Interviewer: The starting design is an 87-residue minibinder against a DUF2750 domain-containing protein from Thalassospira.

The target reads: MANETQGDTRYADFIREVAEWEGVWALYHNGWLLQTTETGQKYCPIFAMRDEAKSFEASIQSDHVPTAITLVELMESLMVQWRAEDIMAGICPTPAKPAIVVSLDQVSSDLMAALKDVMAERLGKQS

The binder reads: SKEEEEFQKKRLRTRKDVLREIVQDFINKDEVSKEAKKEFRKIKKDAEKAENFEAFKKSEKAFVEVLKKYGLVGLFEEYAKEHLGKN

Here is the predicted structure of the unmutated complex.
């Protein structure tokens, strides 16, 4: 997974948590909150936990509200739109740390792999 | 609430998609007999028709029962280790 070998576990933790509860949090107010890296790359912040989204929103003092998104909505609706607009995923920014900006293909691939792991573990308990 | 109910319905679709991929991975394995593949294909069809989590759980149980019936539990344990990245 991206960034795991560099001592930052936010991406790996995000993938694991999101695959477990099967949803993500983003920030909404007449549209999804978008941000831009120093080099001009647009991304949408997304979070594994509501409190993470709320804490980040408070730090930027916006009117956005933490809003739950299903993985179906994320991958089949939002990411399709984001690809068309050259918007990447911004994983788990905090007041102290910038988002981990990753391609939509990378996030989708990692989420599907993690979802398979969760399902396989569940099925293994039944055998 | 209504929003929670819609959220849970969409979660079911995610689980259907994941099970479909696992079952298809087994259908594609040379180690799986033609007879077992037929039963896996039925499971795939039935899982797509599930309208709620209770019905979907029947498809998960059916998958495990086919694994047991055809001696595929060991192959599934190898599959799970490969995808979990763990021993």
């Amino acid at each position: 997974m991206a960034n795991e070998t560099q001592g930052d576990t936010r991406y790996a933790d995000f993938i694991r948590e999101v695959a477990e509860w099967e949803g993500v949090w983003a920030l909404y107010h007449n549209g999804w909150l978008l941000q831009t890296t120093e080099t001009g790359q647009k991304y949408c912040p997304i979070f594994a936990m509501r409190d993470e989204a709320k804490s980040f929103e408070a730090s930027i003092q916006s009117d956005h509200v933490p809003t739950a998104i299903t993985l179906v909505e994320l991958m089949e609706s939002l990411m399709v739109q984001w690809r068309a607009e050259d918007i990447m995923a911004g994983i788990c920014p905090t007041p102290a740390k910038p988002a981990i900006v990753v391609s939509l293909d990378q996030v989708s691939s990692d989420l599907m792999a993690a979802l398979k792991d969760v399902m396989a573990e569940r099925l293994g308990k039944q055998s | 609430s209504k929003e929670e109910e819609e959220f849970q319905k969409k979660r079911l679709r995610t689980r259907k998609d994941v099970l479909r991929e696992i079952v298809q991975d087994f259908i594609n394995k040379d180690e799986v007999s033609k007879e077992a593949k037929k039963e896996f294909r039925k499971i795939k069809k039935d899982a797509e028709k599930a309208e709620n989590f209770e019905a979907f759980k029947k498809s998960e149980k059916a998958f495990v029962e086919v694994l047991k019936k055809y001696g595929l539990v060991g192959l599934f344990e190898e599959y799970a280790k490969e995808h979990l990245g763990k021993n």

How does it sit?

Designer: Every structure and outcome here is computed, not measured. The binder's first helix makes most of the contacts: Phe7 lies against target Trp21 and the Ala68 to Thr70 strand, while Val18 meets the target helix bearing Leu115, Lys116 and Met119. The binder's third and fourth helices gather around target Leu123.

Interviewer: Binder Arg15 forms a salt bridge with target Glu22, near target Arg122. Should I worry about lysine in place of Arg15?

Designer: No, predicted binding improves greatly, and this mutant becomes the current lead. Lysine keeps the bridge and, in this model, avoids Arg122, probably easing repulsion between positive charges.

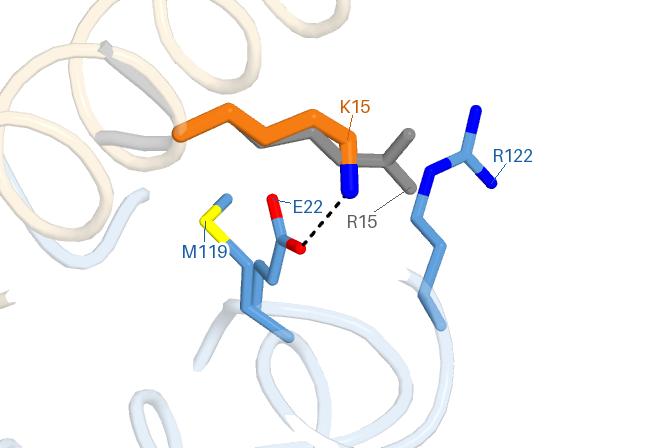
Lysine (orange) in place of Arg15 (gray), with target Glu22, Met119 and Arg122 (blue). Only one of the repeated predictions is pictured each time, with dashes for its possible hydrogen bonds; the text follows the consensus of the predictions, so the two can differ.

Interviewer: Binder Arg13 touches target Val72 and pairs with target Glu76. Should asparagine in place of Arg13 be avoided?

Designer: Yes, predicted binding drops sharply, and no reliable pose emerges. Short, polar asparagine may cover Val72 poorly and weaken the first helix.

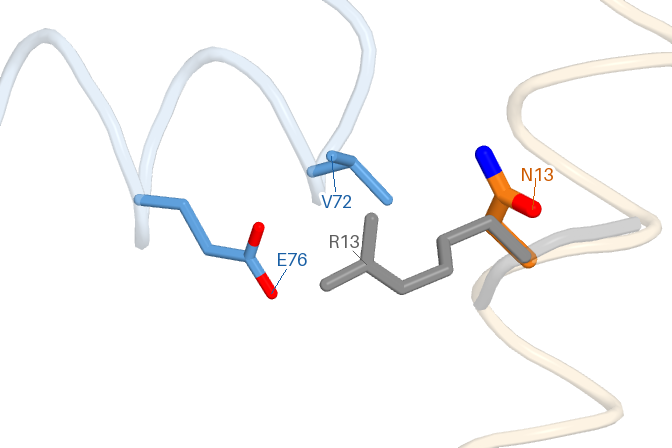
Asparagine in place of Arg13, overlaid on the lead's pose, with target Val72 and Glu76.

Interviewer: My budget covers only improvements. Binder Arg11 hydrogen-bonds to the backbone of target Trp21 and pairs with target Glu22. Does lysine in place of Arg11 qualify?

Designer: It qualifies; predicted binding rises greatly, making this the current lead. Lysine keeps the hydrogen bond and still touches Glu22, without the salt bridge. Those contacts don't explain the gain.

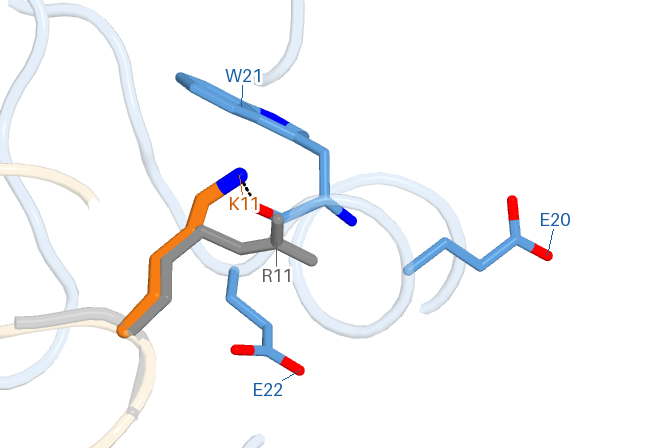
Lysine in place of Arg11, with target Glu20, Trp21 and Glu22.

Interviewer: Can you tell me whether leucine in place of Arg13, beside target Val72 and Glu76, damages the interface?

Designer: No, binding is predicted to hold, though the change isn't kept. Leucine retains only the Val72 contact, suggesting that a helix-friendly, nonpolar residue can manage without the salt bridge.

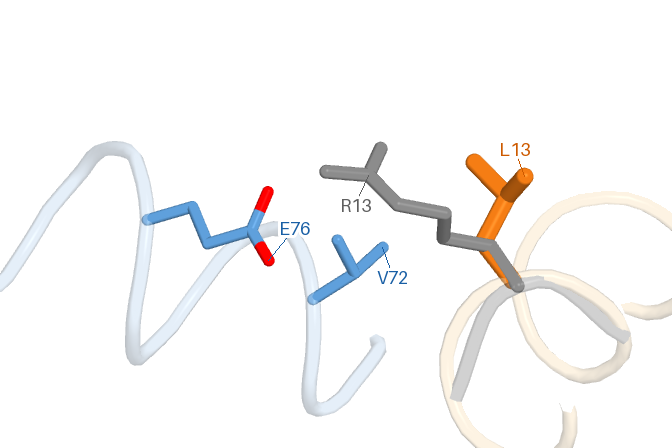
Leucine in place of Arg13, with target Val72 and Glu76.

Interviewer: Phe76, in the binder's fourth helix, rests against target Ala120 and Leu123. Does tyrosine in place of Phe76 undermine the current lead?

Designer: Yes, severely, by prediction. Tyrosine keeps Ala120 but loses Leu123, while target Gln126 trades contact with binder Val64 for a hydrogen bond to binder Glu60. The added hydroxyl probably suits this nonpolar patch poorly.

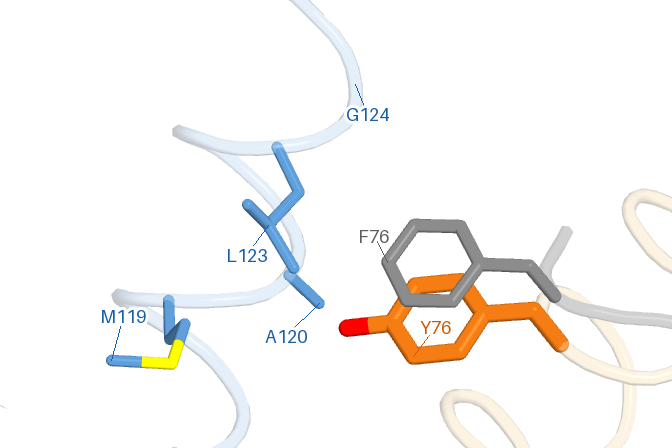
Tyrosine in place of Phe76, with target Met119, Ala120 and Leu123.

Interviewer: Binder Lys10 touches target Thr70 and pairs with target Glu73; binder Asp17 sits near the similarly charged target Glu76. Should I worry about isoleucine in place of Lys10 with serine in place of Asp17?

Designer: Yes, binding is predicted to worsen greatly, with no dependable placement. Losing the Glu73 bridge may contribute, but neither change is tested alone.

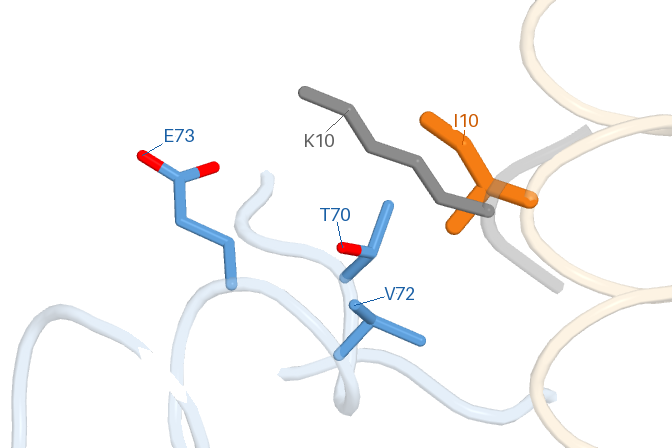
Isoleucine in place of Lys10, with target Thr70, Val72 and Glu73.

Interviewer: Lys86, in the binder's tail, only grazes target Ala113. Should valine in place of Lys86 be avoided?

Designer: Not necessarily; it's predicted to be neutral, and the lead stands. Valine finds no lasting contact, and binder Ile22 leaves target Lys116. The lysine probably contributes little.

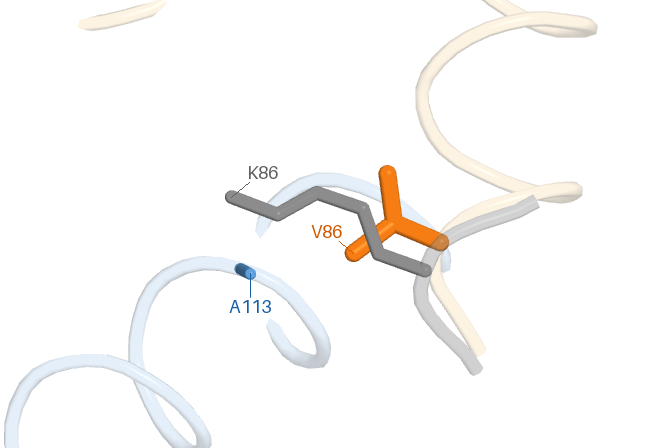
Valine in place of Lys86, with target Ala113.

Interviewer: Binder Val18 nestles among target Met112, Leu115, Lys116 and Met119. Does tryptophan in place of Val18 qualify for my budget?

Designer: It doesn't; predicted binding falls steeply. No trustworthy pose results, but the double ring is probably too large for that space.

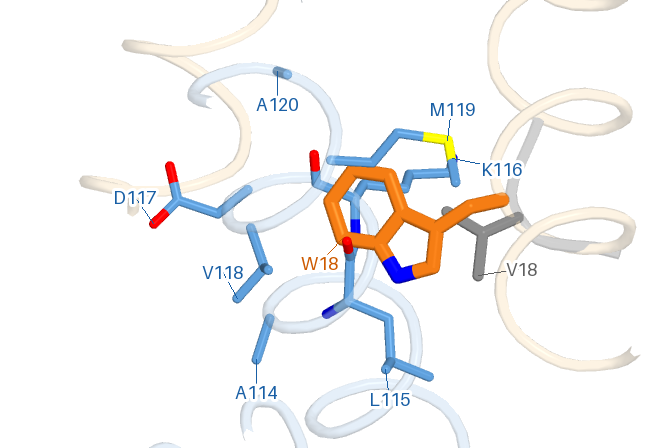
Tryptophan in place of Val18, overlaid on the lead's pose, with target Leu115, Lys116 and Met119.

Interviewer: Leu84, in the binder's tail, leans on target Asp117. Does glycine in place of Leu84 damage the interface?

Designer: No, modelled binding holds, and the lead is unchanged. Glycine hydrogen-bonds to Asp117 through its backbone, so the leucine side chain seems dispensable.

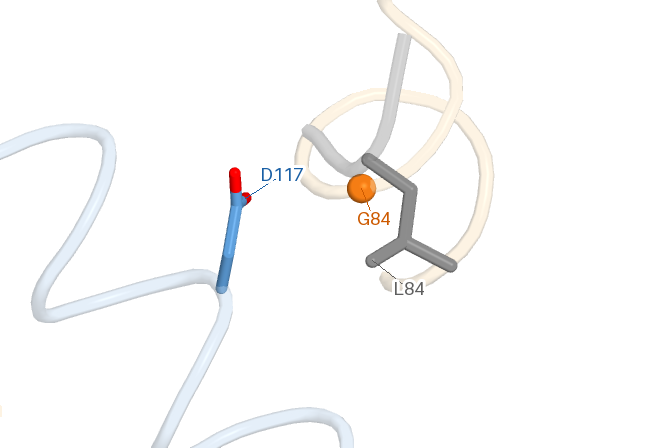
Glycine in place of Leu84, with target Asp117.

Interviewer: Does histidine in place of Arg13 undermine what the current lead does at target Val72 and Glu76?

Designer: Yes, predicted binding is weaker. Histidine touches Val72 without the Glu76 bridge. Leucine loses that bridge harmlessly, so histidine's polar ring or lower helix preference is a likelier cause.

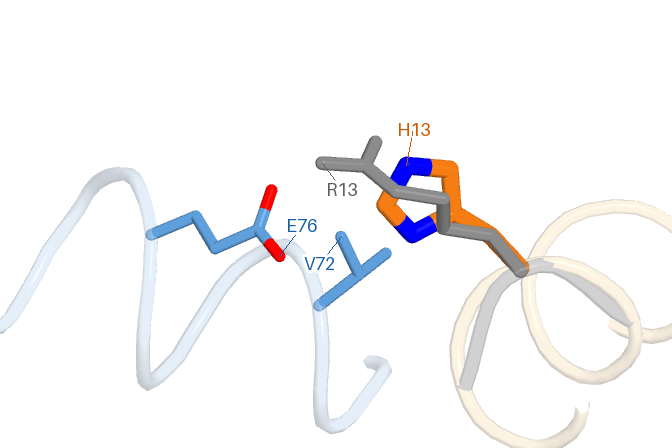
Histidine in place of Arg13, with target Val72 and Glu76.

Interviewer: Binder Asp25 forms a salt bridge with target Lys116. Should threonine in place of Asp25 worry me?

Designer: No, it seems to leave predicted binding alone, and isn't adopted. Threonine has no stable partner, and binder Ile22 also loses Lys116. This bridge appears optional.

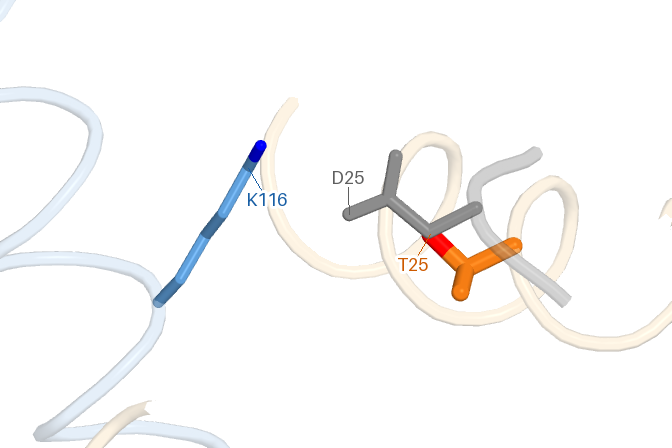
Threonine in place of Asp25, with target Lys116.

Interviewer: Thr14, in the binder's first helix, touches target Leu115. Should tyrosine in place of Thr14 be avoided?

Designer: Yes, expected binding drops heavily, and the binder's placement becomes uncertain. A large ring probably crowds this close approach.

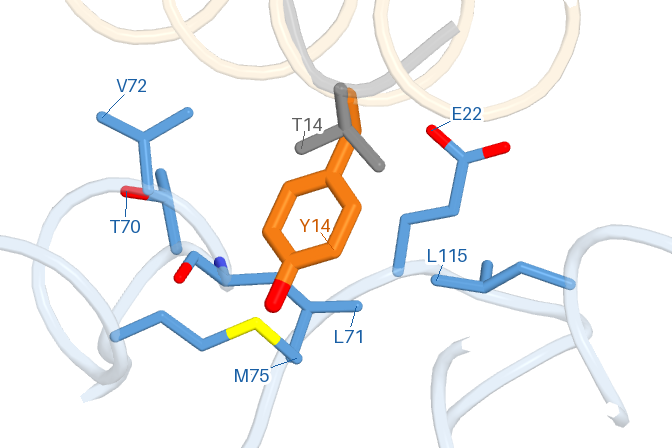
Tyrosine in place of Thr14, overlaid on the lead's pose, with target Leu71, Val72 and Leu115.

Interviewer: Binder Asp17 still faces target Glu76, and binder Leu84 touches target Asp117. Does methionine in place of Asp17 with serine in place of Leu84 earn my budget?

Designer: It does; predicted binding rises, and both changes enter the current lead. Methionine reaches target Val72, Glu76 and Met112, while serine just brushes Asp117. Glu76 switches its salt bridge from binder Arg13 to binder Arg20, and binder Thr14 and Glu21 lose their packing against target Leu115 and Lys116, respectively. Replacing repulsion with packing plausibly helps, though neither change is isolated.

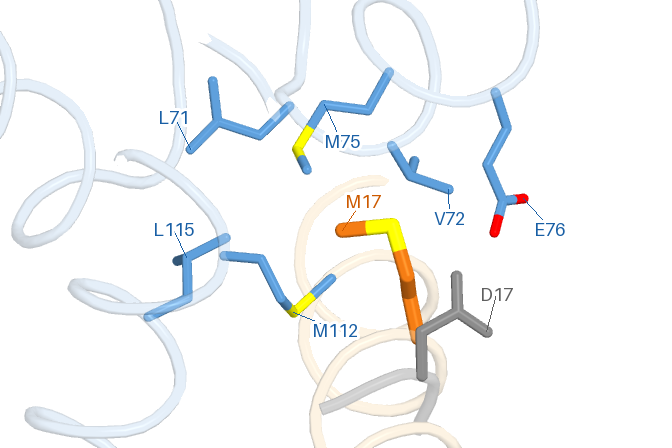
Methionine in place of Asp17, with target Val72, Glu76 and Met112.

Interviewer: Binder Arg13 now touches only target Val72. Does tyrosine in place of Arg13 damage the interface?

Designer: No, it's predicted to benefit binding, and this mutant becomes the current lead. Tyrosine only skims Val72. Binder Phe7 gains target Gly23 and binder Lys11 gains target Glu22, while binder Lys10 packs less against target Glu73. The benefit may be indirect, through a small shift of the helix.

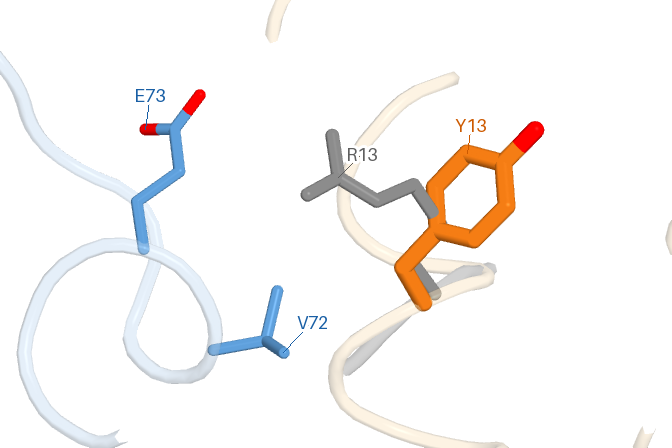
Tyrosine in place of Arg13, with target Val72 and Glu73.

Interviewer: Binder Phe7 covers target Trp21, Gly23 and Ala68 to Thr70; binder Val18 meets target Leu115, Lys116 and Met119. Does serine in place of Phe7 with methionine in place of Val18 undermine that?

Designer: Yes, predicted binding is far weaker. Serine makes no lasting contact, and methionine keeps Leu115 and Met119. Binder Tyr13 settles onto target Val72, but binder Lys11 and Thr14 lose hydrogen bonds to the target backbone. Removing the ring may unseat the helix, though methionine could share the blame.

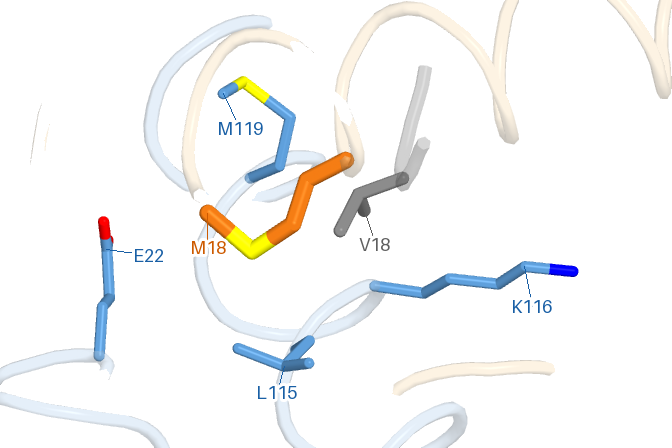
Methionine in place of Val18, with target Leu115, Lys116 and Met119.

Interviewer: The binder's terminal Asn87 touches target Ala114. Should I worry about methionine in place of Asn87?

Designer: No, computed binding is about the same, so the lead stays. Methionine reaches target Ile15 and Asp110 instead, but contacts from a presumably mobile tail may count for little.

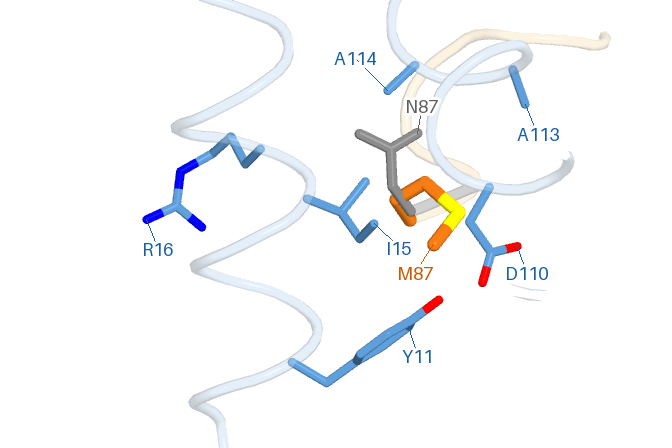
Methionine in place of Asn87, with target Ile15, Asp110 and Ala114.

Interviewer: Binder Thr14 now touches target Glu22 and hydrogen-bonds to the backbone of target Leu71 and Val72; binder Tyr79 grazes target Lys116. Should tyrosine in place of Thr14 with asparagine in place of Tyr79 be avoided?

Designer: Yes, predicted binding drops sharply. Asparagine has no steady partner. The new tyrosine meets target Val72, Met75 and Met112, and binder Glu21 regains target Lys116, but binder Phe7 loses target Gly23, Ala68 and Ile69. The ring may pry the helix away, consistent with its poor showing alone.

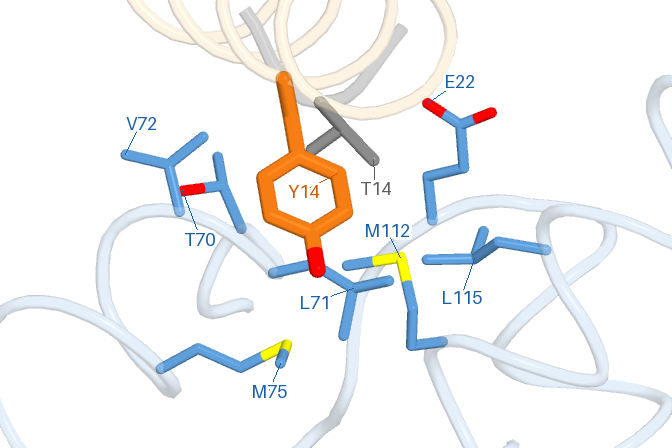
Tyrosine in place of Thr14, with target Val72, Met75 and Met112.

Interviewer: His83, in the binder's fourth helix, contacts target Ala113, Lys116 and Asp117. Does tyrosine in place of His83 qualify as an improvement?

Designer: It doesn't; predicted binding is flat, so histidine stays. Tyrosine keeps those contacts and adds a hydrogen bond to Lys116, which may merely replace one with water.

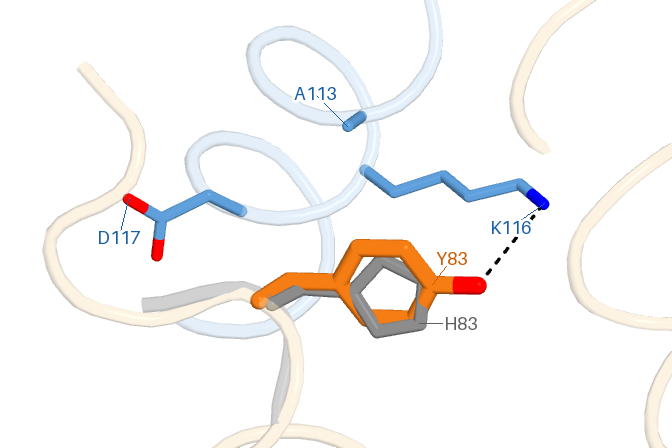
Tyrosine in place of His83, with target Ala113, Lys116 and Asp117.

Interviewer: Which design ranks highest overall?

Designer: The one carrying Lys11, Tyr13, Lys15, Met17 and Ser84. Its interface is confidently modelled, and its predicted binding is far better than the start's.

It reads: SKEEEEFQKKKLYTKKMVLREIVQDFINKDEVSKEAKKEFRKIKKDAEKAENFEAFKKSEKAFVEVLKKYGLVGLFEEYAKEHSGKN

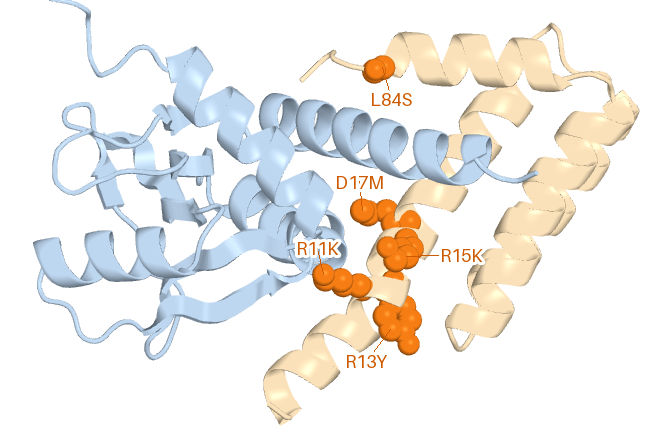
The final complex, with the target pale blue, the binder pale orange and changed side chains as orange spheres.

Interviewer: What does this target want from a binder?

Designer: The predictions favor a closely seated first helix, with aromatic Phe7 against target Trp21 and the nearby strand, small Thr14 bonding to the target backbone, and compact Val18 against target Leu115 and Met119. They favor lysine over arginine at binder positions 11 and 15, beside target Glu22, although Lys15 ends up near target Arg122 again. Binder Lys10 and Arg20 complement target Glu73 and Glu76, binder Met17 covers target Val72 and Met112, and tyrosine suits binder position 13 in that setting. On the fourth helix, nonpolar Phe76 is preferred against target Leu123.

They disfavor bulky rings at binder positions 14 and 18, asparagine or histidine at 13, and a hydroxyl on the ring at 76. Replacing binder Phe7 or Lys10 looks risky, though that evidence comes from paired changes. Binder Asp25, His83 and the tail appear more forgiving.